Client: A histidine sits beside a patch of nonpolar side chains on my target, the PTS sugar transporter subunit IIA from Pediococcus acidilactici. What does an 80-residue minibinder need to fit there?

Target: MISNDIIVLNHNEDFFTKEDLFRWLANYLVKKKAIAYKNTLIKDLLHREYMGSTLIYQNFALPHIKAKYILQNIFCIIRFKIPINWNTNKVKVVAFLLVSNSDTFIDEVMNVLSEQSNIDTITGPQTSSDQILSLFV

Starting binder: SLEKELEKANKELAELLTGDKEVRKAALQILFYIQPRLFDAHLKKKNAKTEEEKEEAEKEFNEVAKELIEKVKELEKKRQ

Structure prediction before any mutation:
């Protein structure tokens, strides 16, 4: 059961760049004491995107980092009312998979994401945060 | 070239992520477990302070790139 490590956020605001989103996330996670170094997270996320796309569907990006400065495993799902720019695409969901050293957590997230119906639920405009959280029980 | 094969494999991986459950799960394993190792090797090369460190990181990058290419080809054959 990993539902306590899942964060669902709904954003109504536009982010101009991926870096703006990553800065916002890093500040959020430092306040929650989930990461040790916010600037390191921002740098690593930008480098990960530079090395290859994390898009898993046209409108769904899955940036992921495994590092010691991640203090607790987190799957942070951010849903955008207004799709944001992500390379040459517009994305409705950016889900950050942040782990310190847990293949079990990664495997459980992968199991959820392997089902197309779960992707449809996460991206559905009428889906509540509680419905999304229930996918990880 | 290795670079061209890697580019092709990454494009094929993106298509495999839209496959059925079994194919998608295998493609997600490549995305989560193999691609980060490629990124780590790239960073080691970029941050290397000695020629020995740079050569070791480049060797690691090439080995992981070949592993990624092979895994994607194997998964594509299973889908076909």
């Amino acid at each position: 059961m990993i539902s306590n490590d899942i964060i669902v956020l709904n954003h109504n605001e536009d982010f101009f760049t991926k870096e703006d989103l990553f800065r916002w996330l890093a500040n959020y996670l430092v306040k929650k004491k989930a990461i040790a170094y916010k600037n390191t997270l921002i740098k690593d996320l930008l480098h990960r995107e530079y090395m290859g796309s994390t898009l898993i569907y046209q409108n769904f990006a899955l940036p992921h980092i495994k590092a010691k400065y991640i203090l607790q495993n987190i799957f942070c799902i951010i849903r955008f009312k207004i799709p944001i720019n992500w390379n040459t695409n517009k994305v409705k969901v950016v889900a950050f998979l942040l782990v310190s050293n847990s293949d079990t957590f990664i495997d459980e997230v992968m199991n959820v994401l392997s089902e197309q119906s779960n992707i449809d639920t996460i991206t559905g405009p009428q889906t509540s945060s509680d419905q999304i959280l229930s996918l990880f029980v | 070239s290795l670079e061209k094969e890697l580019e092709k494999a990454n494009k094929e991986l993106a298509e495999l992520l839209t496959g059925d459950k079994e194919v998608r799960k295998a493609a997600l394993q490549i995305l989560f477990y193999i691609q980060p190792r490629l990124f780590d090797a790239h960073l080691k090369k970029k941050n290397a302070k000695t020629e020995e460190e740079k050569e070791e990181a480049e060797k690691e990058f090439n080995e992981v790139a070949k592993e990624l290419i092979e895994k994607v080809k194997e998964l594509e054959k299973k889908r076909q």

Consultant: That is the target's His64, and the binder's second helix runs across it. All structures and binding effects here are predictions from evaluating computer-built interfaces, not measurements. Each candidate is compared with its parent, the best design so far.

Client: What happens with Lys25→Tyr/Lys46→Phe, both on that helix?

Consultant: The modelled interface improves, and this becomes the parent. Tyr25 gives up lysine's hydrogen bond to target Asn111 but lies against Met110, Asn111 and Ser114. Phe46 reaches target His47, where lysine had no steady contact. Both rings plausibly bury more surface, though their contributions aren't separated.

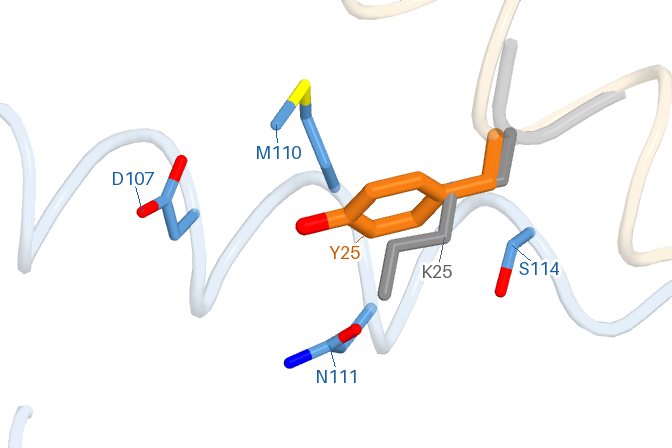
Lys25→Tyr near target Met110, Asn111 and Ser114, with the old side chain gray, the new one orange and target residues blue. These views use one predicted model apiece and draw its polar contacts as dashes; a bond that most other predictions lack is treated as absent in the text.

Client: And Leu31→Met/Phe32→Leu/Phe39→Leu?

Consultant: It is a better predicted binder, so all three mutations carry forward. Met31 keeps the backbone hydrogen bond to target His64 and adds contact with Ile56. Leu32 occupies the target pocket of Leu62, His64, Leu97, Ile106 and Met110, while Leu39 retains His47, Arg48 and Met51. The leucines touch slightly less than the rings did, but may fit more comfortably.

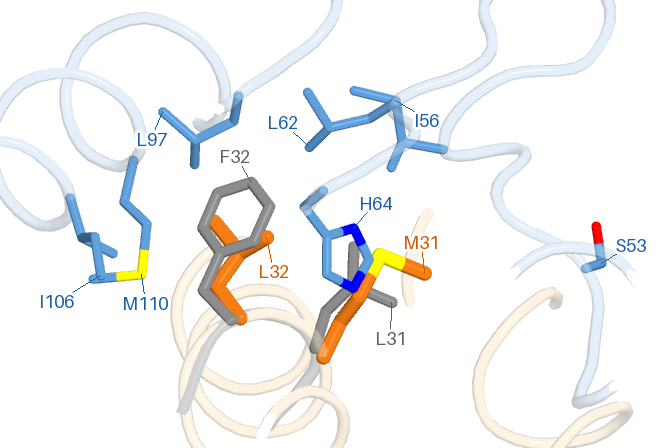
Phe32→Leu and Leu31→Met among target Ile56, Leu62, His64, Leu97, Ile106 and Met110.

Client: What about Val23→Thr/Tyr33→Lys?

Consultant: Predicted binding is about the same, and the parent stays. Position 23 has no steady contact either way. Tyr33 hydrogen-bonds to target Asp107 and the Asp103 backbone, and rests against Ile106 and Met110. Lysine keeps Ile106 and forms a salt bridge with Asp107, apparently a fair exchange.

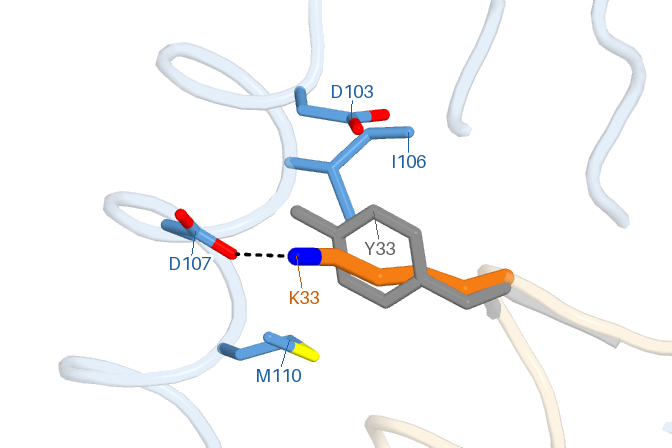
Tyr33→Lys beside target Asp103, Ile106, Asp107 and Met110.

Client: How does Asn10→Gln/Arg79→Ala fare?

Consultant: The modelled interface holds level, so neither is kept. On the first helix, Gln10 turns a glancing contact into a hydrogen bond with the backbone of target Met51, to no evident benefit. Position 79, on the third helix, never engages the target steadily.

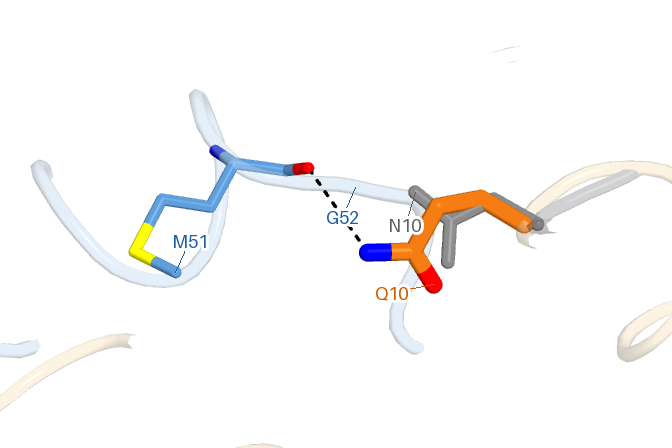
Asn10→Gln near target Met51 and Gly52.

Client: And Asn10→Gln/Tyr33→Lys/Gln35→Thr?

Consultant: Again predicted binding hardly changes, and the parent remains. Gln10 bonds to the target's Met51 backbone and Lys33 pairs with its Asp107. Thr35 touches target Arg48 without glutamine's hydrogen bond, suggesting that bond is dispensable.

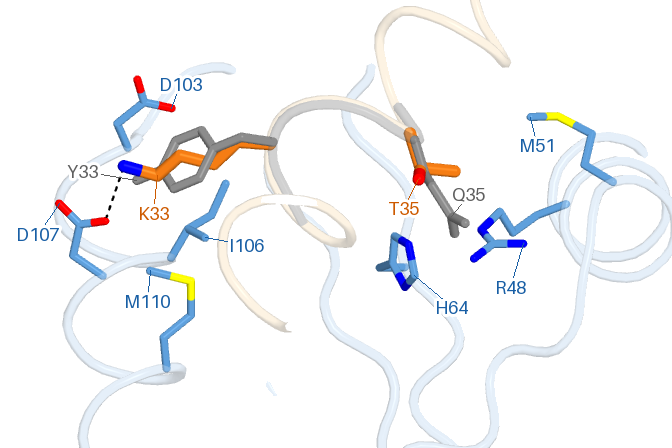
Tyr33→Lys and Gln35→Thr with target Arg48, His64, Asp103 and Asp107.

Client: What does Tyr33→Arg/Asn47→Phe do?

Consultant: It gives a poorer predicted binder. Arg33 forms salt bridges with target Asp103 and Asp107 but leaves Ile106 and Met110. The binder's Phe47 leans on target Lys43, which asparagine only grazed. Exposed salt bridges may not repay the cost of shedding water, though either mutation could be responsible.

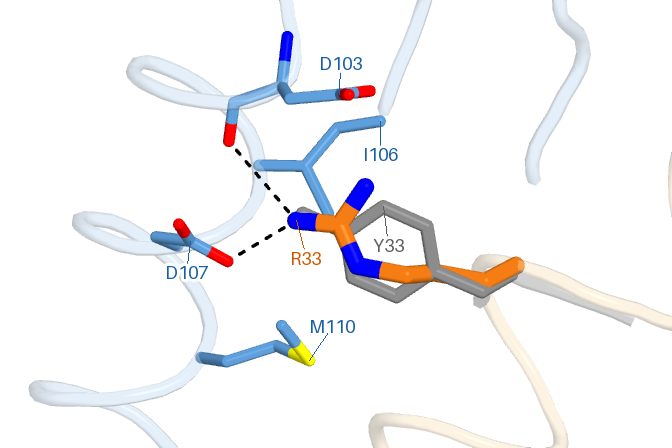
Tyr33→Arg beside target Asp103, Ile106, Asp107 and Met110.

Client: What about just Asn10→Gln/Tyr33→Lys?

Consultant: This is a comparable predicted binder and isn't adopted. Gln10 only brushes target Met51 here. Lys33 retains the salt bridge to target Asp107 without tyrosine's nonpolar contacts, so losing those need not be costly by itself.

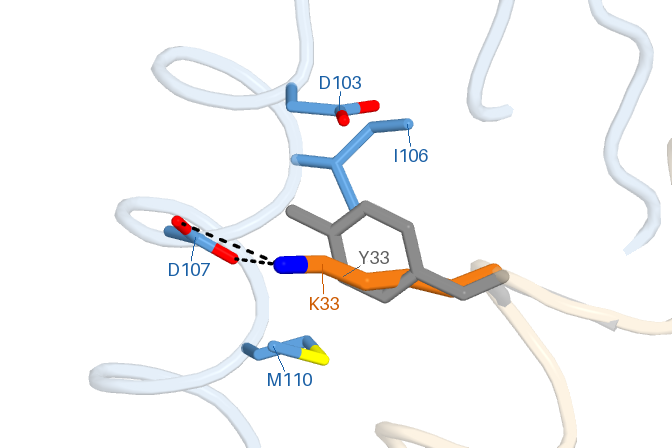
Tyr33→Lys with target Asp103, Ile106, Asp107 and Met110.

Client: And Lys21→Glu/Tyr25→Arg/Tyr33→Arg?

Consultant: The modelled interface deteriorates. Glu21 puts a negative charge beside target Glu115, replacing a salt bridge with likely repulsion. Arg25 hydrogen-bonds to target Asn111 and Ser114, and Arg33 pairs with both aspartates, but neither covers target Met110 as the tyrosines did.

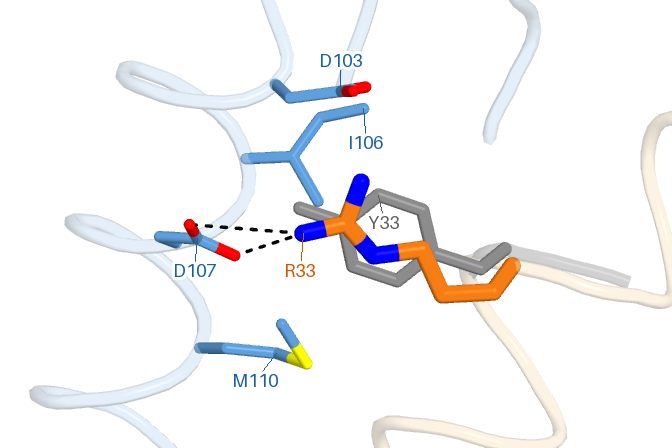
Tyr33→Arg near target Asp103, Ile106, Asp107 and Met110.

Client: How about Tyr33→Ile/Leu39→Phe?

Consultant: That is a much poorer predicted binder. Ile33 loses tyrosine's hydrogen bonds and scarcely reaches target Asp103 and Ile106. Phe39 adds target Asp44 and Ile65, yet the binder's His42 and Leu43 lose hold of target His47. The ring may displace its neighbours.

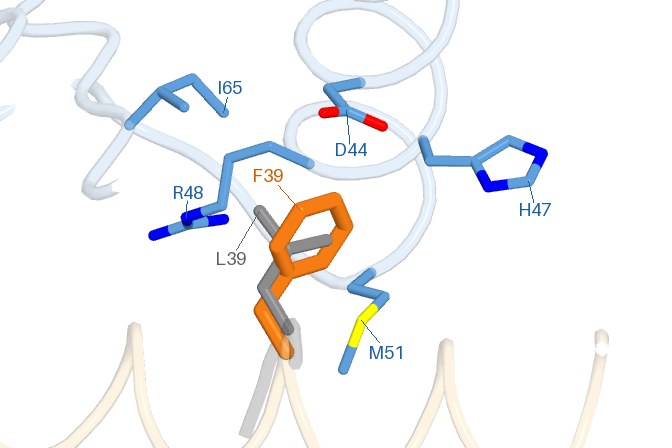
Leu39→Phe among target Asp44, His47, Arg48, Met51 and Ile65.

Client: What comes of Tyr25→Asp/Tyr33→Lys/Leu39→Phe?

Consultant: The modelled interface deteriorates sharply. Asp25 abandons target Met110 and Asn111 and only skims Ser114, while Phe39 again spreads toward target Asp44 and Ile65. Lys33 pairs with target Asp107 and is tolerated in other candidates, so suspicion falls on the other two mutations.

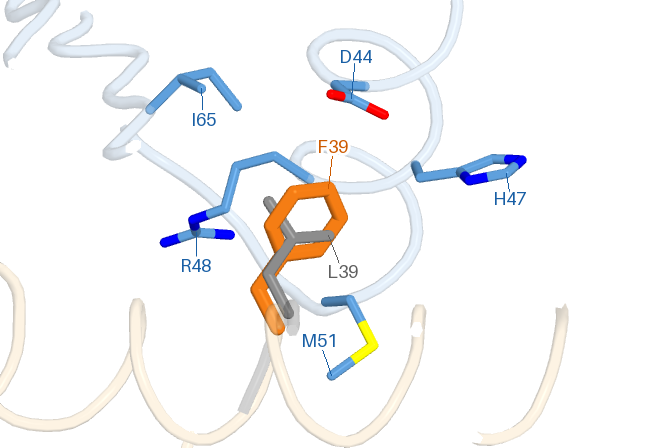
Leu39→Phe beside target Asp44, His47, Arg48, Met51 and Ile65.

Client: And Arg24→Asn/Leu28→Ile/Met31→Asn?

Consultant: A far poorer predicted binder results. Asn24 keeps the hydrogen bond to the target's Ser114 backbone but loses Gln116. Short, polar Asn31 loses target His64, backbone bond included, and nearly leaves Ile56. Ile28 meets the same target residues as leucine, Met110, Leu113 and Ser114, so the visible losses lie mainly with the asparagines.

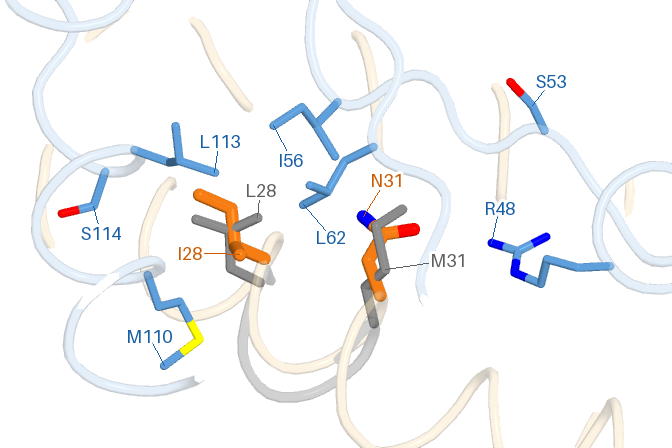
Leu28→Ile and Met31→Asn near target Arg48, Ile56, Met110, Leu113 and Ser114.

Client: What about Tyr25→Leu/Leu28→Met/Leu38→Phe?

Consultant: The modelled interface deteriorates greatly. Leu25 loses target Asn111, but Met28 keeps leucine's partners and Phe38 still meets target Met51. Elsewhere, binder Arg24 and Tyr33 let go of target Gln116 and Met110, respectively. Altered shapes may shift the helix, though the contacts don't fully explain so large a drop.

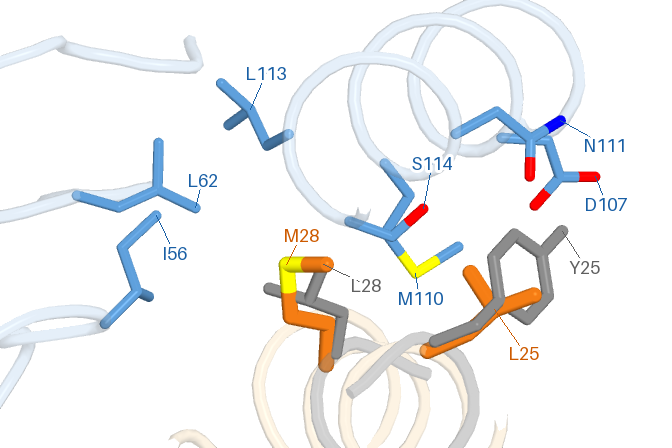
Leu28→Met and Tyr25→Leu near target Met110, Asn111, Leu113 and Ser114.

Client: How does Leu17→Met/Leu32→Tyr/Leu38→Gln do?

Consultant: It is a much poorer predicted binder. Met17, on the first helix, keeps target Ile56 and adds Tyr57, and Gln38 stays against target Met51. Tyr32 has leucine's neighbours but brings bulk and a hydroxyl into a largely nonpolar pocket. That may be why binder Met31 no longer nestles against target His64.

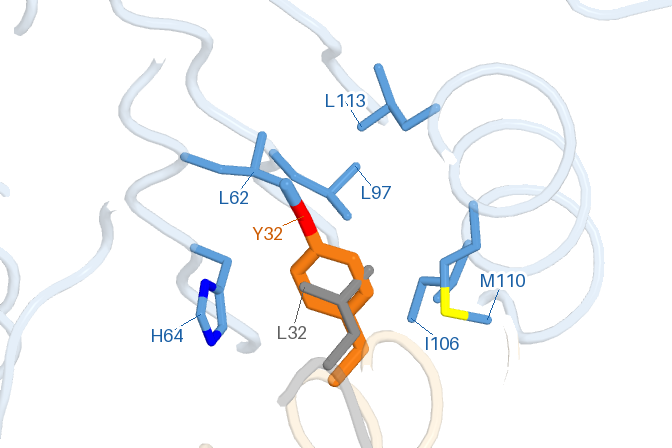
Leu32→Tyr among target Leu62, His64, Leu97, Ile106 and Met110.

Client: And Tyr33→Met/Leu39→Val?

Consultant: Here the modelled interface deteriorates steeply. Met33 touches target Asp103 and Ile106 but offers Asp107 no polar partner. The shorter Val39 loses target Arg48, and binder Phe46 comes away from target His47. Either mutation could account for the drop.

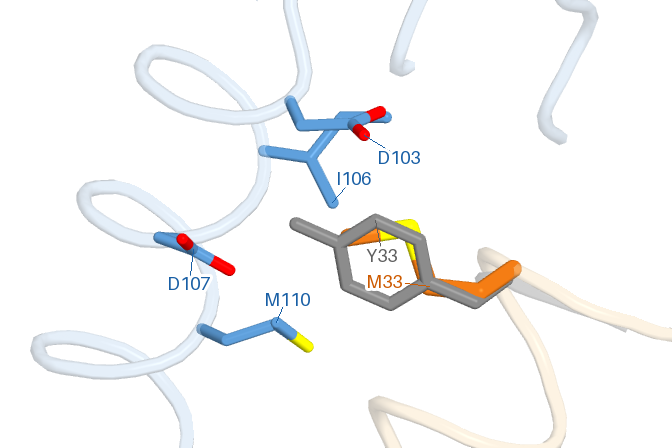
Tyr33→Met beside target Asp103, Ile106, Asp107 and Met110.

Client: What happens with Lys21→Ser/Met31→His?

Consultant: The candidate is a far poorer predicted binder. Ser21 loses steady contact, including the salt bridge to target Glu115. His31 trades target His64 for Thr54 and Leu62, hydrogen-bonding to the latter's backbone. The new contacts apparently cannot replace the old.

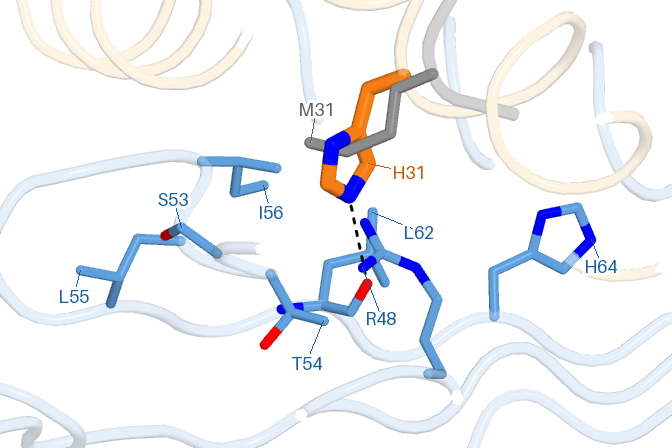
Met31→His near target Thr54, Ile56, Leu62 and His64.

Client: And Tyr25→Phe/Leu32→Met?

Consultant: The modelled interface deteriorates. Both side chains keep their predecessors' partners, so their contacts don't explain it. Tyrosine's hydroxyl may matter, or flexible methionine may pay more than leucine to settle into the pocket.

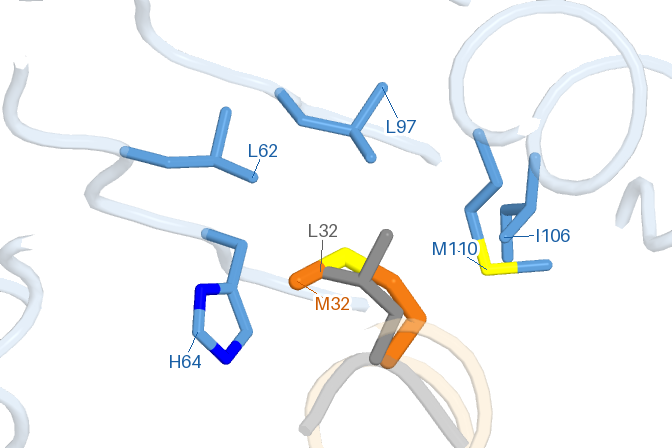
Leu32→Met among target Leu62, His64, Leu97, Ile106 and Met110.

Client: What about Tyr25→Lys/Phe46→Lys?

Consultant: Restoring the starting lysines makes a poorer predicted binder. Lys25 hydrogen-bonds to target Asn111 and Lys46 to target His47, but binder Arg24 loses target Gln116 and binder Leu32 loses target Met110. As a pair, the rings again seem more useful than these polar contacts.

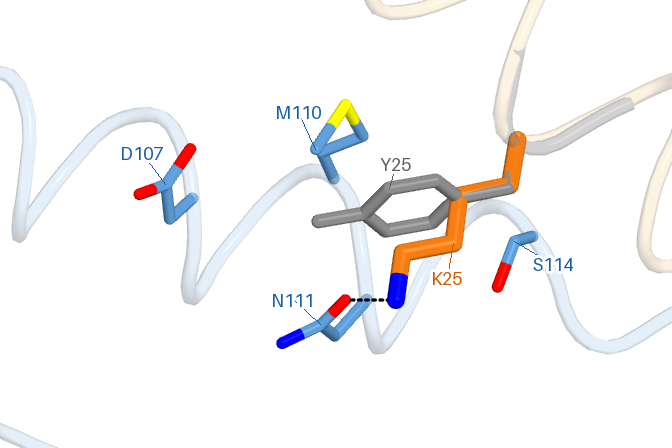
Tyr25→Lys near target Asp107, Met110, Asn111 and Ser114.

Client: How about Met31→Gln/Leu38→Ala/Phe46→Tyr?

Consultant: This too is a poorer predicted binder. Gln31 keeps the backbone bond to target His64 and gains a hydrogen bond to Arg48, but forfeits methionine's packing against Ile56 and His64. Ala38 hardly reaches target Met51, while Tyr46 still meets target His47. Lost nonpolar contact is a plausible cause.

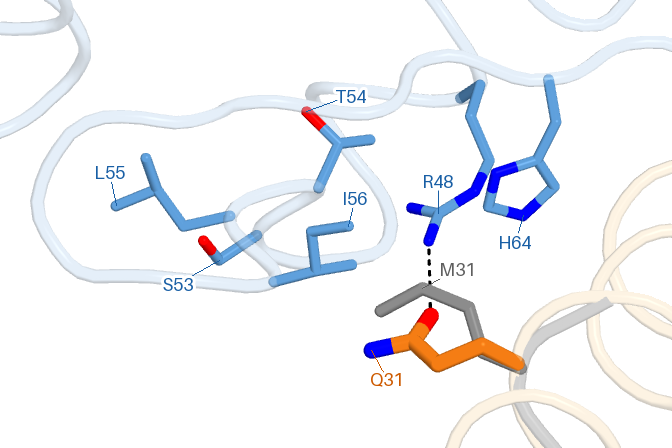
Met31→Gln near target Arg48, Ile56 and His64.

Client: And Leu32→Tyr/Leu38→Lys?

Consultant: The modelled interface deteriorates severely. Tyr32 loses target Leu62. Lys38 hydrogen-bonds to the backbone of target Met51 instead of lying against it, and binder Leu39 also leaves that methionine. Both Tyr32 candidates also make position 38 polar, so the two effects can't be separated.

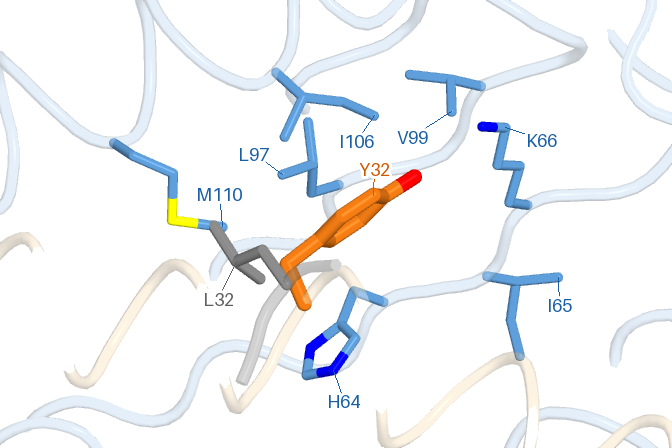
Leu32→Tyr among target His64, Leu97, Ile106 and Met110.

Client: Which design comes out best overall?

Consultant: The second candidate, carrying Lys25→Tyr/Leu31→Met/Phe32→Leu/Phe39→Leu/Lys46→Phe. It is a far better predicted binder than the start, with a confidently modelled interface.

Final binder: SLEKELEKANKELAELLTGDKEVRYAALQIMLYIQPRLLDAHLKKFNAKTEEEKEEAEKEFNEVAKELIEKVKELEKKRQ

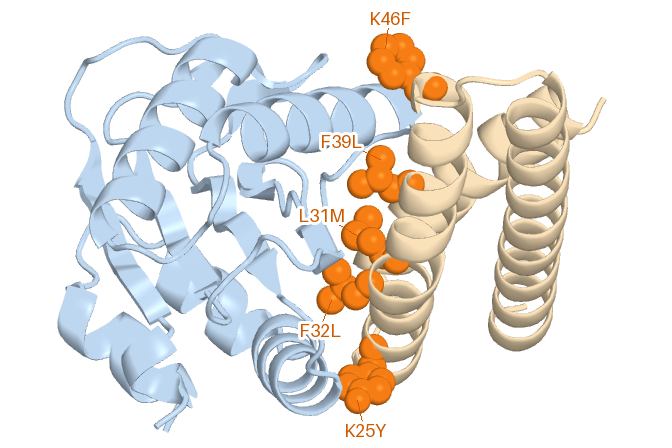
The final complex, with the target pale blue, the binder pale orange and side chains that differ from the start as orange spheres.

Client: So what does this target want from a binder?

Consultant: The predictions favor a helix with a nonpolar centre of moderate bulk: Leu28 against target Met110 and Leu113, Met31 spanning target Ile56 and His64, Leu32 in the adjoining pocket, and Leu38 and Leu39 on target Met51. Rings flank that centre, Tyr25 over target Met110 and Asn111, and Phe46 on target His47.

At the edges they favor long, positive side chains, Lys21 for target Glu115 and Arg24 for target Ser114 and Gln116. Position 33 suits tyrosine or lysine as a partner for target Asp107, whereas arginine appears only in poorer predicted binders.

They disfavor acids at 21 and 25, polar replacements at 31 and 38, rings at 32 and 39, and purely nonpolar residues at 33. Because the mutations come in groups, each of these preferences is an inference, but no candidate that swaps central nonpolar contact for a new hydrogen bond is predicted to come out ahead.